The target is an SIS domain protein: MIFLQRTTEPFYQSKIKEAVDLLKDKELILFIGEGSSNVMALYGALYFSSIFNMALHIEDPTNHPVDFLSSSLSDKVCIVALSVNGETPEIIHYISHLNFSKSSVLSITNSSKSTVAQLSDVNIPYYITREVKNTADITSQLPALYTIEYLAKAVGNQLKKD

The starting antibody Fv, with its heavy chain (HC) and light chain (LC) each numbered sequentially: VH: EVQLEESGPELVRPGTSVKISCKASGYDFTDFFIGWVKQRPGHGFEWIGDIDIFYGITTNNEKFRGKAILTADTSSSTAYMQLSSLTSEDSAVYFCARYSVVTPDMEYWGQGTSVTVSS VL: DIVLTQAAFSNPVTLGASASISCRSSKSLKKGQRKEGLYWYLQKPGQSPQLLIYQVSNRASGAPDRFSGSGSGTDFTLRISRVEAEDVGVYYCAQALRRPFTFGGGTKLEIK

Backbone model:
């Protein structure tokens, strides 16, 4: 797969390093996504929790009040936003409030030029071919899955060195 | 032609409430935030809060918690701000402004609503 | 809360000269890869504010090209080349790094 070749490239590695630097000082990591990306968000929360940090899944970002994230822990919170095309309205609106708070936003998207990517503090793009069937976007989630696992291991390794 | 039209001036007594309207036209009302700003002579501008029209999510400046309630009616393309328990410190000009999800650039402003609280 | 500090008055300028207005933020407006959320507004007497500059240096639609913005971090400047009589008013900087959004105290442009 062309994606796996890109994981060895300096650009992907530099984005992983930026994301590790963002995450290493956080106390709470919250995963969000819609549709099939919601399943990836649940996976990310479980995978991160099994390795090192407290990580939770926000099952429904449209019903999860953002105001509680303005608590005394807000500068220790990072939202991990998953959106293949990076134009998911529910995700854009949710993170637009966090964009203007002390909390951090990390996004994992197909393109760095998408709205979700531009609203985030750090973005990890994975660049694969878009696939649409009827009106449904069925673009593969495998790069997001790989990035979640790779990032978790990279943060875990950084924390052991420290 | 994006326009925000606010309700007219209010002269009210202390301890009462007032509700200011901001009617939007010329764009899809649900695609943007509506923010509210207070201006008093000698105090500059104070951001009161905003509302995400699509989801109905509000965020208030803590200084205005319990003072200002932000709502919207999508069927009439109108945002509202209700000010309660009015005091002389609430006498000001109140503006609504539209801003995008991506950049909170207040490019379009209402004309301002003057509220005067007097006994 | 992020405090934006402006001088209340500019140095008086003659028509056609250049003017500069400064804005200092109590905290850096940099955050990750995002563009800095520093804005400039002009309020002419009896009018609503009008947006001149968004995200430090981008001119808003309808703003004359004699207005320019610059700066980074905590120090920002609005520059007006060839000042005209219609430029009289109060200039406010504003930040949108995080809520609550805040405004500077305003700088009144004076013409000799």
């Amino acid at each position: 797969m062309i994606f796996l070749q890109r994981t060895t490239e300096p650009f992907y590695q530099s984005k992983i390093k930026e994301a590790v630097d963002l995450l290493k000082d956080k106390e709470l990591i919250l995963f969000i996504g819609e549709g099939s990306s919601n399943v990836m968000a649940l996976y990310g929360a479980l995978y991160f929790s099994s390795i090192f940090n407290m990580a939770l899944h926000i099952e429904d970002p449209t019903n999860h009040p953002v105001d509680f994230l303005s608590s005394s822990l807000s500068d220790k919170v990072c939202i991990v936003a998953l959106s293949v095309n990076g134009e998911t309205p529910e995700i854009i609106h949710y993170i637009s409030h966090l964009n203007f708070s002390k909390s951090s936003v990390l996004s994992i998207t197909n393109s760095s030029k998408s709205t979700v990517a531009q609203l985030s503090d750090v973005n990890i793009p994975y660049y694969i071919t878009r696939e649409v069937k009827n009106t449904a976007d069925i673009t593969s989630q495998l790069p997001a899955l790989y990035t979640i696992e790779y990032l978790a291991k990279a943060v875990g390794n950084q924390l052991k060195k420290d | 032609e994006v326009q925000l039209e606010e309700s007219g001036p209010e002269l009210v007594r202390p301890g009462t409430s007032v509700k200011i309207s901001c009617k939007a036209s010329g764009y899809d009302f649900t695609d943007f935030f509506i923010g509210w700003v207070k201006q008093r002579p000698g105090h500059g501008f104070e951001w009161i809060g905003d509302i995400d029209i699509f989801y109905g999510i509000t965020t208030n400046n803590e200084k205005f918690r319990g003072k200002a309630i932000l709502t919207a009616d999508t069927s009439s393309s109108t945002a509202y701000m209700q000010l309660s328990s009015l005091t002389s410190e609430d006498s000001a000009v109140y503006f609504c402004a539209r801003y995008s999800v991506v950049t909170p650039d207040m490019e379009y402003w209402g004309q301002g609503t003057s509220v005067t609280v007097s006994s | 809360d992020i405090v934006l500090t402006q001088a209340a008055f500019s140095n008086p300028v003659t028509l056609g000269a250049s003017a500069s207005i400064s804005c200092r933020s109590s905290k850096s407006l940099k955050k990750g890869q995002r563009k800095e959320g520093l804005y400039w507004y002009l309020q002419k007497p009896g009018q609503s504010p009008q947006l001149l500059i968004y995200q430090v240096s981008n001119r808003a639609s309808g703003a004359p090209d004699r207005f320019s913005g610059s700066g980074s971090g905590t120090d920002f400047t609005l520059r007006i080349s060839r000042v005209e009589a219609e430029d009289v008013g109060v200039y406010y900087c504003a930040q949108a790094l995080r809520r609550p959004f805040t405004f500077g105290g305003g700088t009144k442009l004076e013409i000799k």

All structures and effects of sequence changes here are computed predictions, not measurements.

Once LC Arg98Lys is introduced, the predicted interaction with the target weakens. The arginine, in CDR-L3, lies against target Phe100, Ser101 and Lys102, whereas lysine reaches only Phe100. Both are positively charged, so the difference probably lies in arginine's reach and its broad, flat guanidinium group.

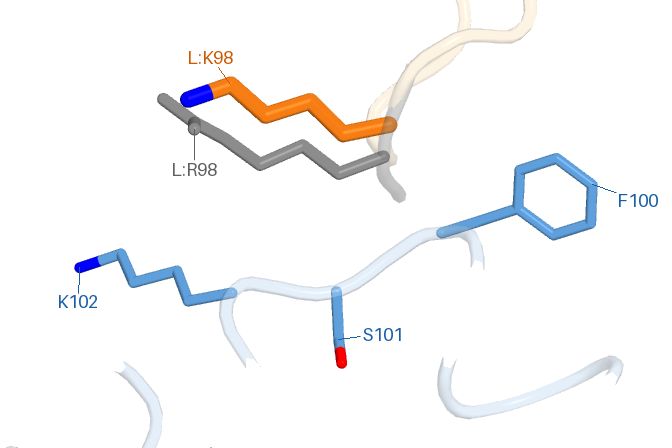
LC Arg98Lys, with the old side chain in gray, the new one in orange, and target Phe100, Ser101 and Lys102 in blue. Throughout, dashed lines are the polar contacts of just the one model drawn; the discussion ignores those that don't recur across predictions.

In CDR-L1, the LC Gly32Phe swap decreases predicted affinity. Glycine only grazes target Asp121, while phenylalanine rests against both Asp121 and Leu22. Its neighbors gain contacts too, including a hydrogen bond from LC Gln33 to target Lys15. These additions do not explain the loss, although the loop may need glycine's backbone freedom.

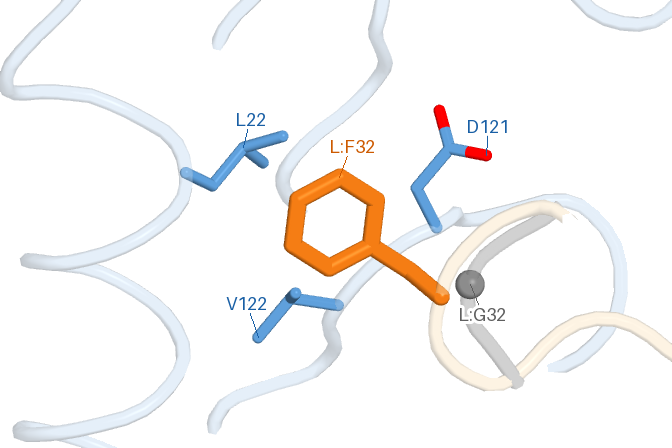
LC Gly32Phe beside target Leu22, Asp121 and Val122.

For HC Phe33Asn, the computed result is no real difference in complex formation. This CDR-H1 phenylalanine leans on target His97, and the smaller, polar asparagine finds no lasting contact. The ring's contribution therefore seems modest, and the starting design remains the running best.

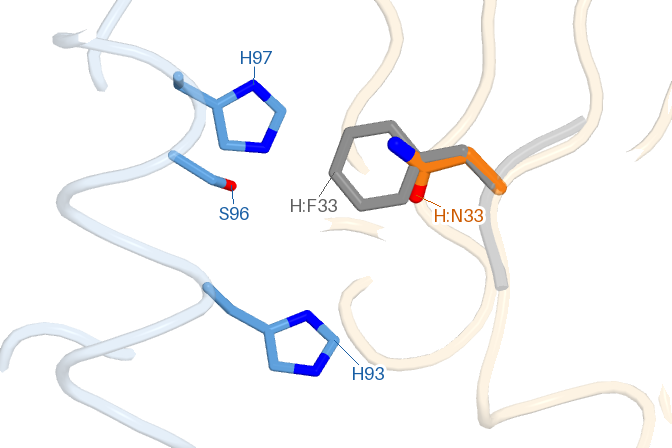
HC Phe33Asn with target His93, Ser96 and His97.

With LC Lys31Phe, predicted binding weakens sharply. The CDR-L1 lysine donates a hydrogen bond to the backbone of target Ser103 and lies against target Asp121, forming a salt bridge. The mutant yields no reliable bound arrangement, so its contacts cannot be described. A phenyl ring can make neither polar interaction, which plausibly accounts for the large loss.

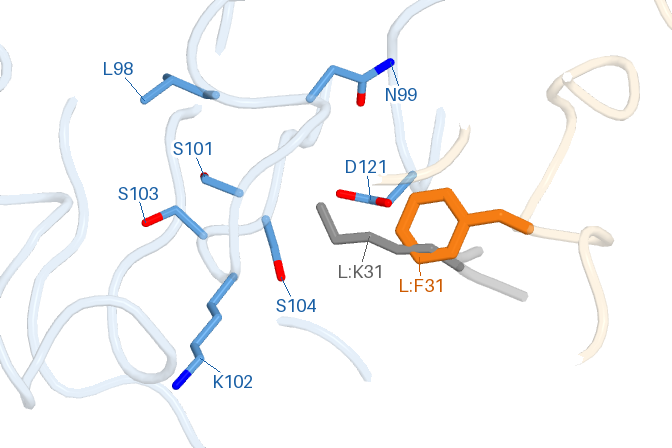
LC Lys31Phe among target residues including Asn99, Ser103 and Asp121.

After HC Phe33Trp is introduced, the modelled interaction persists at about the same strength. The larger ring keeps target His97 and adds Ser96 and Phe100, while HC Ile57 gains target Val66 and Asp67. However, HC Asp52 loses its hydrogen bond to target His93, and LC Arg98 loses contact with target Ser101 and Lys102. The gains and losses may cancel.

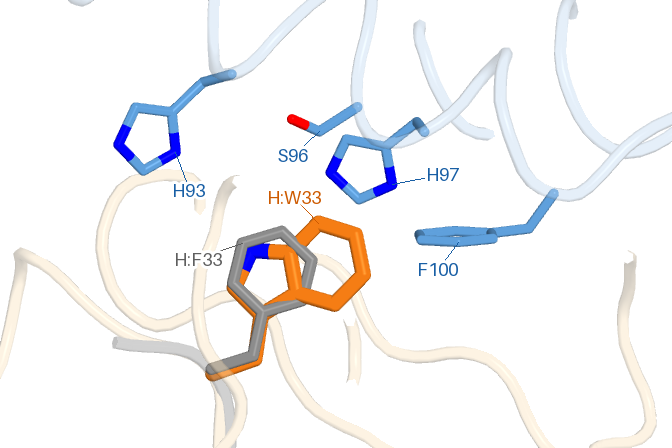
HC Phe33Trp with target His93, Ser96, His97 and Phe100.

In CDR-H3, the HC Val101Tyr swap does not appreciably alter predicted affinity. Valine brushes target Ile92, His93, Ser96, Phe100 and Leu119. Tyrosine packs against and hydrogen-bonds to target His93, and its backbone bonds to target Ser96. These firmer contacts bring no evident advantage, so valine stays.

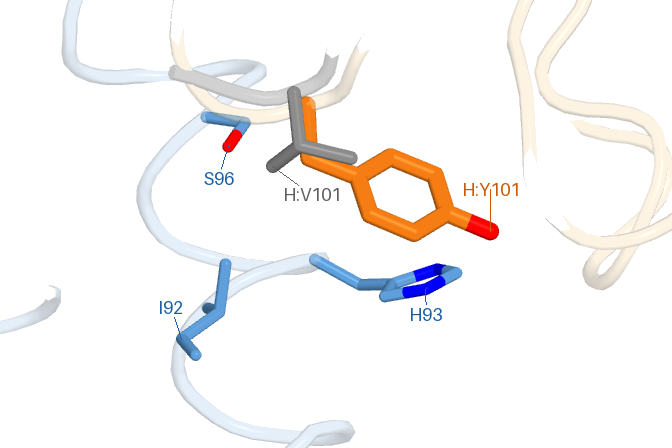
HC Val101Tyr near target Ile92, His93 and Ser96.

HC Pro104His, also in CDR-H3, brings a predicted gain in complex formation. Proline rests on target Phe100. Histidine keeps that contact, adds target Asn99 and hydrogen-bonds to target Ser96. In CDR-H2, HC Phe54 now meets target Glu90, and HC Tyr55 meets target Pro61 and Tyr94. Imidazole can both pack and hydrogen-bond, which probably suits this partly aromatic, partly polar patch. This mutant becomes the running best.

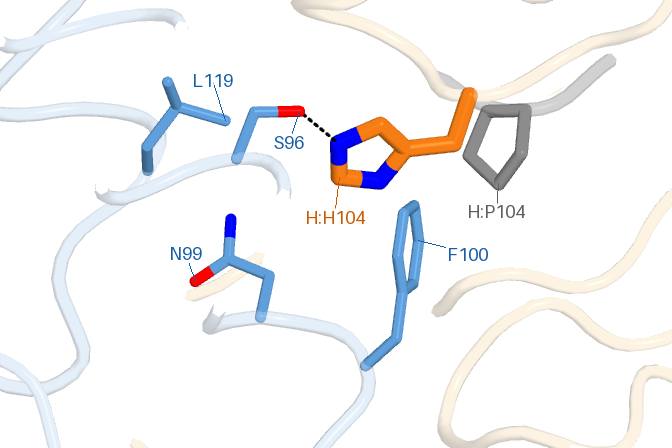
HC Pro104His with target Ser96, Asn99, Phe100 and Leu119.

With HC Phe54Ile, predicted binding holds steady. Phenylalanine spans target Pro89, Glu90 and His93, whereas the shorter, branched isoleucine scarcely reaches His93. Neighboring HC Tyr55 also loses its packing against target Pro61 and Glu90 and its hydrogen bond to the Glu90 backbone. The contacts do not explain why this costs so little, and the swap is not kept.

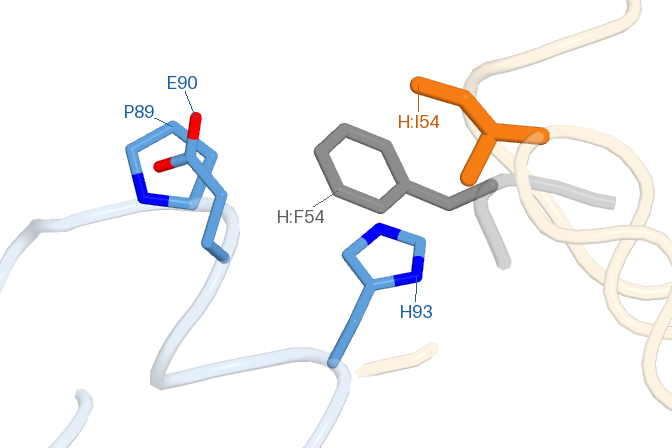
HC Phe54Ile beside target Pro89, Glu90 and His93.

When HC Phe54Leu is introduced instead, the computed interaction is again essentially unaltered. Leucine retains target His93 but gives up Pro89 and Glu90, and LC Arg99 loses a hydrogen bond to target His97. An aromatic ring appears optional here, though the running best keeps it.

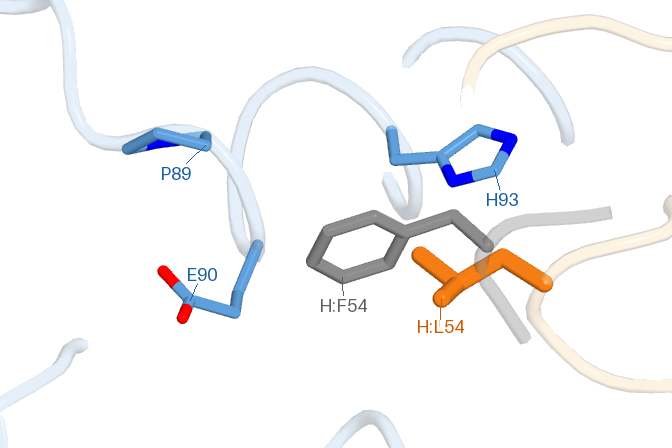
HC Phe54Leu beside target Pro89, Glu90 and His93.

Within CDR-L3, the LC Leu97His swap increases predicted affinity. Both leucine and histidine only skim target Asn99 and Phe100. Elsewhere, HC Asp52 gains packing against target His93, and LC Arg34 loses packing against target Asp121. No direct contact explains the improvement, which may instead come through the shape of the loop. The swap joins HC Pro104His in the running best.

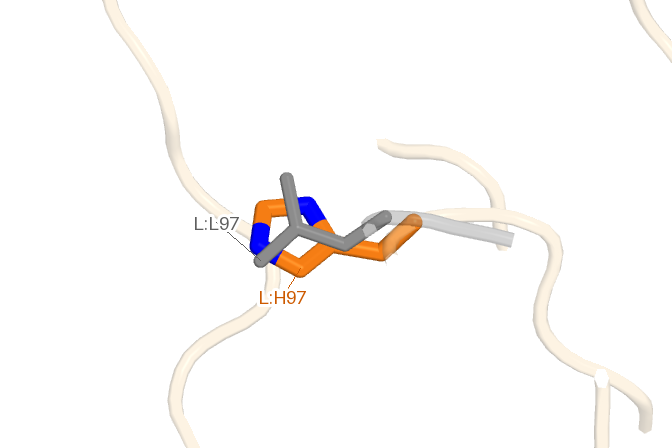
LC Leu97His, with no target residue near enough to be drawn.

HC Thr30Arg makes no appreciable difference to predicted complex formation. At this CDR-H1 position, both side chains have only glancing contact with target His93, and in the mutant HC Asp52 no longer packs against that histidine. The added length and charge seem to find no partner, and threonine stays.

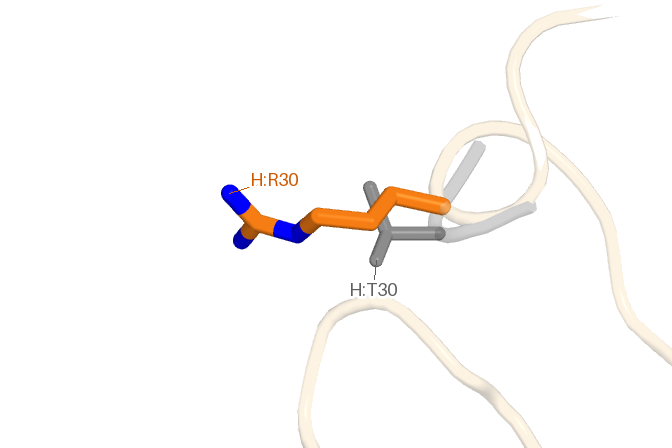
HC Thr30Arg, with no target residue within drawing distance.

With LC Lys31Arg, modelled binding weakens. Arginine preserves the salt bridge to target Asp121 and the hydrogen bond to the Ser103 backbone, and it adds bonds to the backbones of target Asn99 and Ser101. It lacks lysine's packing against Asp121, however. Charge and extra hydrogen bonds are apparently not enough, perhaps because the slimmer lysine fits the site better.

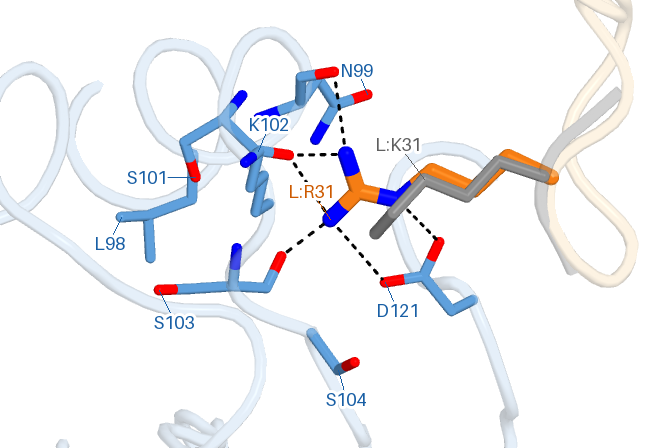
LC Lys31Arg among target residues including Asn99, Ser101, Ser103 and Asp121.

Once HC Phe33Tyr is in place, the predicted interaction stays much as it was. Tyrosine keeps the contact with target His97, adds Phe100 and hydrogen-bonds to Ser96. Asparagine and tryptophan are also neutral here, which suggests a tolerant position. The running best retains phenylalanine.

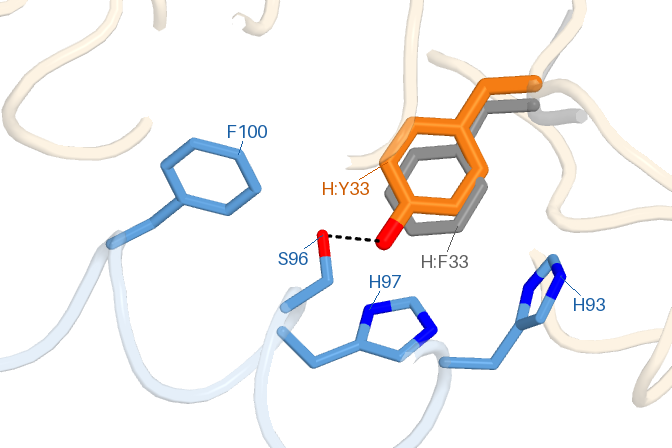
HC Phe33Tyr with target His93, Ser96, His97 and Phe100.

In CDR-H2, the HC Asp52Leu swap raises predicted affinity. In the running best, aspartate both hydrogen-bonds to and packs against target His93 and His97. Leucine keeps only the packing, while HC Phe33 shifts from target His97 to Ser96 and Phe100. Burying a carboxylate means stripping away its water, and the hydrogen bonds may not repay that cost, which a nonpolar side chain of similar shape avoids. This mutant becomes the running best.

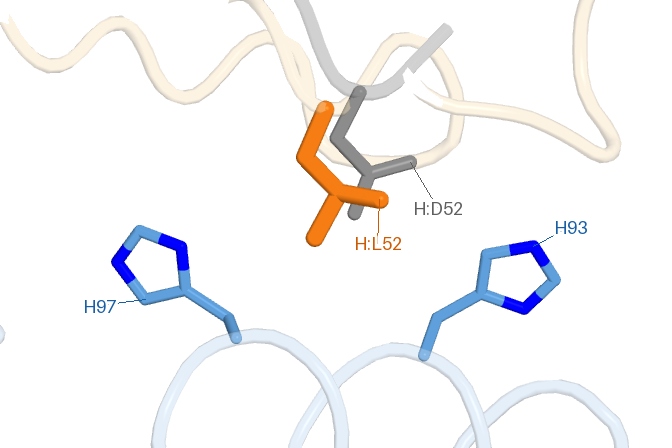
HC Asp52Leu with target His93 and His97.

For HC Phe54Tyr, complex formation is computed to be about the same. Either ring covers target Pro89, Glu90 and His93, and in the mutant HC Ile57 also meets target Val66. The added hydroxyl forms no hydrogen bond with the target, which fits the neutral result, and the swap is not carried forward.

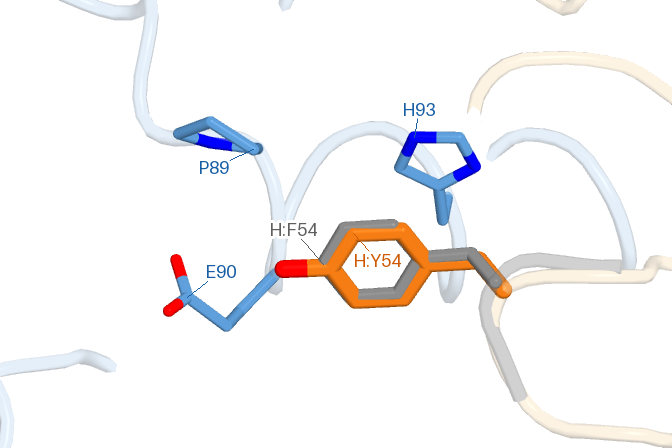
HC Phe54Tyr beside target Pro89, Glu90 and His93.

With LC Lys31Tyr, binding is predicted to weaken. Tyrosine still lies against target Asp121 and bonds to the Ser103 backbone, adding a bond to the backbone of target Lys102, but the salt bridge is gone. Taken with the phenylalanine and arginine mutants, this suggests that the site favors charge, packing and hydrogen bonding together, a combination that only lysine supplies among the residues tried.

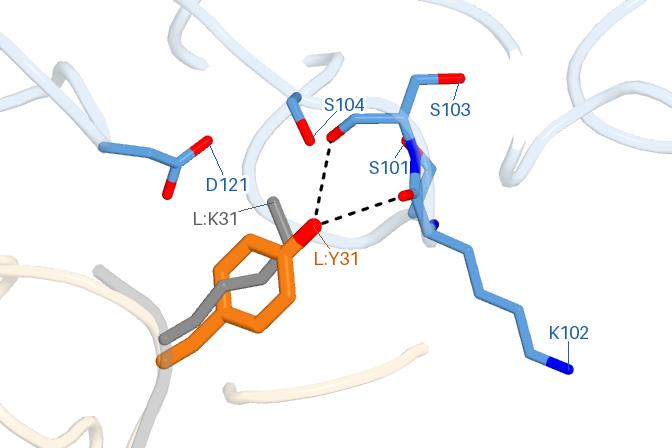
LC Lys31Tyr among target residues including Lys102, Ser103 and Asp121.

The overall best design carries HC Asp52Leu, HC Pro104His and LC Leu97His. It is predicted to bind far better than the start, and its interface is modelled with confidence.

Its sequence is: VH: EVQLEESGPELVRPGTSVKISCKASGYDFTDFFIGWVKQRPGHGFEWIGDILIFYGITTNNEKFRGKAILTADTSSSTAYMQLSSLTSEDSAVYFCARYSVVTHDMEYWGQGTSVTVSS VL: DIVLTQAAFSNPVTLGASASISCRSSKSLKKGQRKEGLYWYLQKPGQSPQLLIYQVSNRASGAPDRFSGSGSGTDFTLRISRVEAEDVGVYYCAQAHRRPFTFGGGTKLEIK

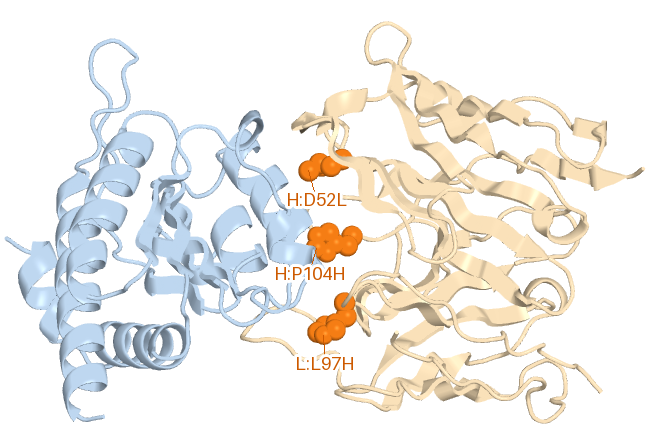
The whole final complex, with the target in pale blue, the binder in pale orange, and the side chains from HC Asp52Leu, HC Pro104His and LC Leu97His as orange spheres.

Against this target, the predictions favor a binder that covers the helix from Pro89 to Phe100 with rings and nonpolar side chains. Leucine is preferred to aspartate at HC 52, facing target His93 and His97. Histidine is preferred to proline at HC 104, where it hydrogen-bonds to target Ser96 while resting on Asn99 and Phe100. HC Tyr55 extends the coverage to target Pro61 and Thr62, and LC Arg99 and LC Phe101 meet target Phe100, though no swap tests these residues. Histidine is also favored at LC 97, for reasons the contacts leave open.

Around target Asp121 and the Ser101 to Ser103 loop, the predictions favor particular basic residues: lysine at LC 31 and arginine at LC 98. The untested LC Gln33 and LC Arg34 add hydrogen bonds to the target backbone nearby, and LC Arg34 also forms a salt bridge with Asp121. The changes to avoid are exchanging lysine and arginine at LC 31 or LC 98, placing an aromatic ring at LC 31, and replacing LC Gly32 with phenylalanine. HC 30, 33, 54 and 101 tolerate the swaps tried, but none of those swaps improves predicted binding, even when it adds contacts.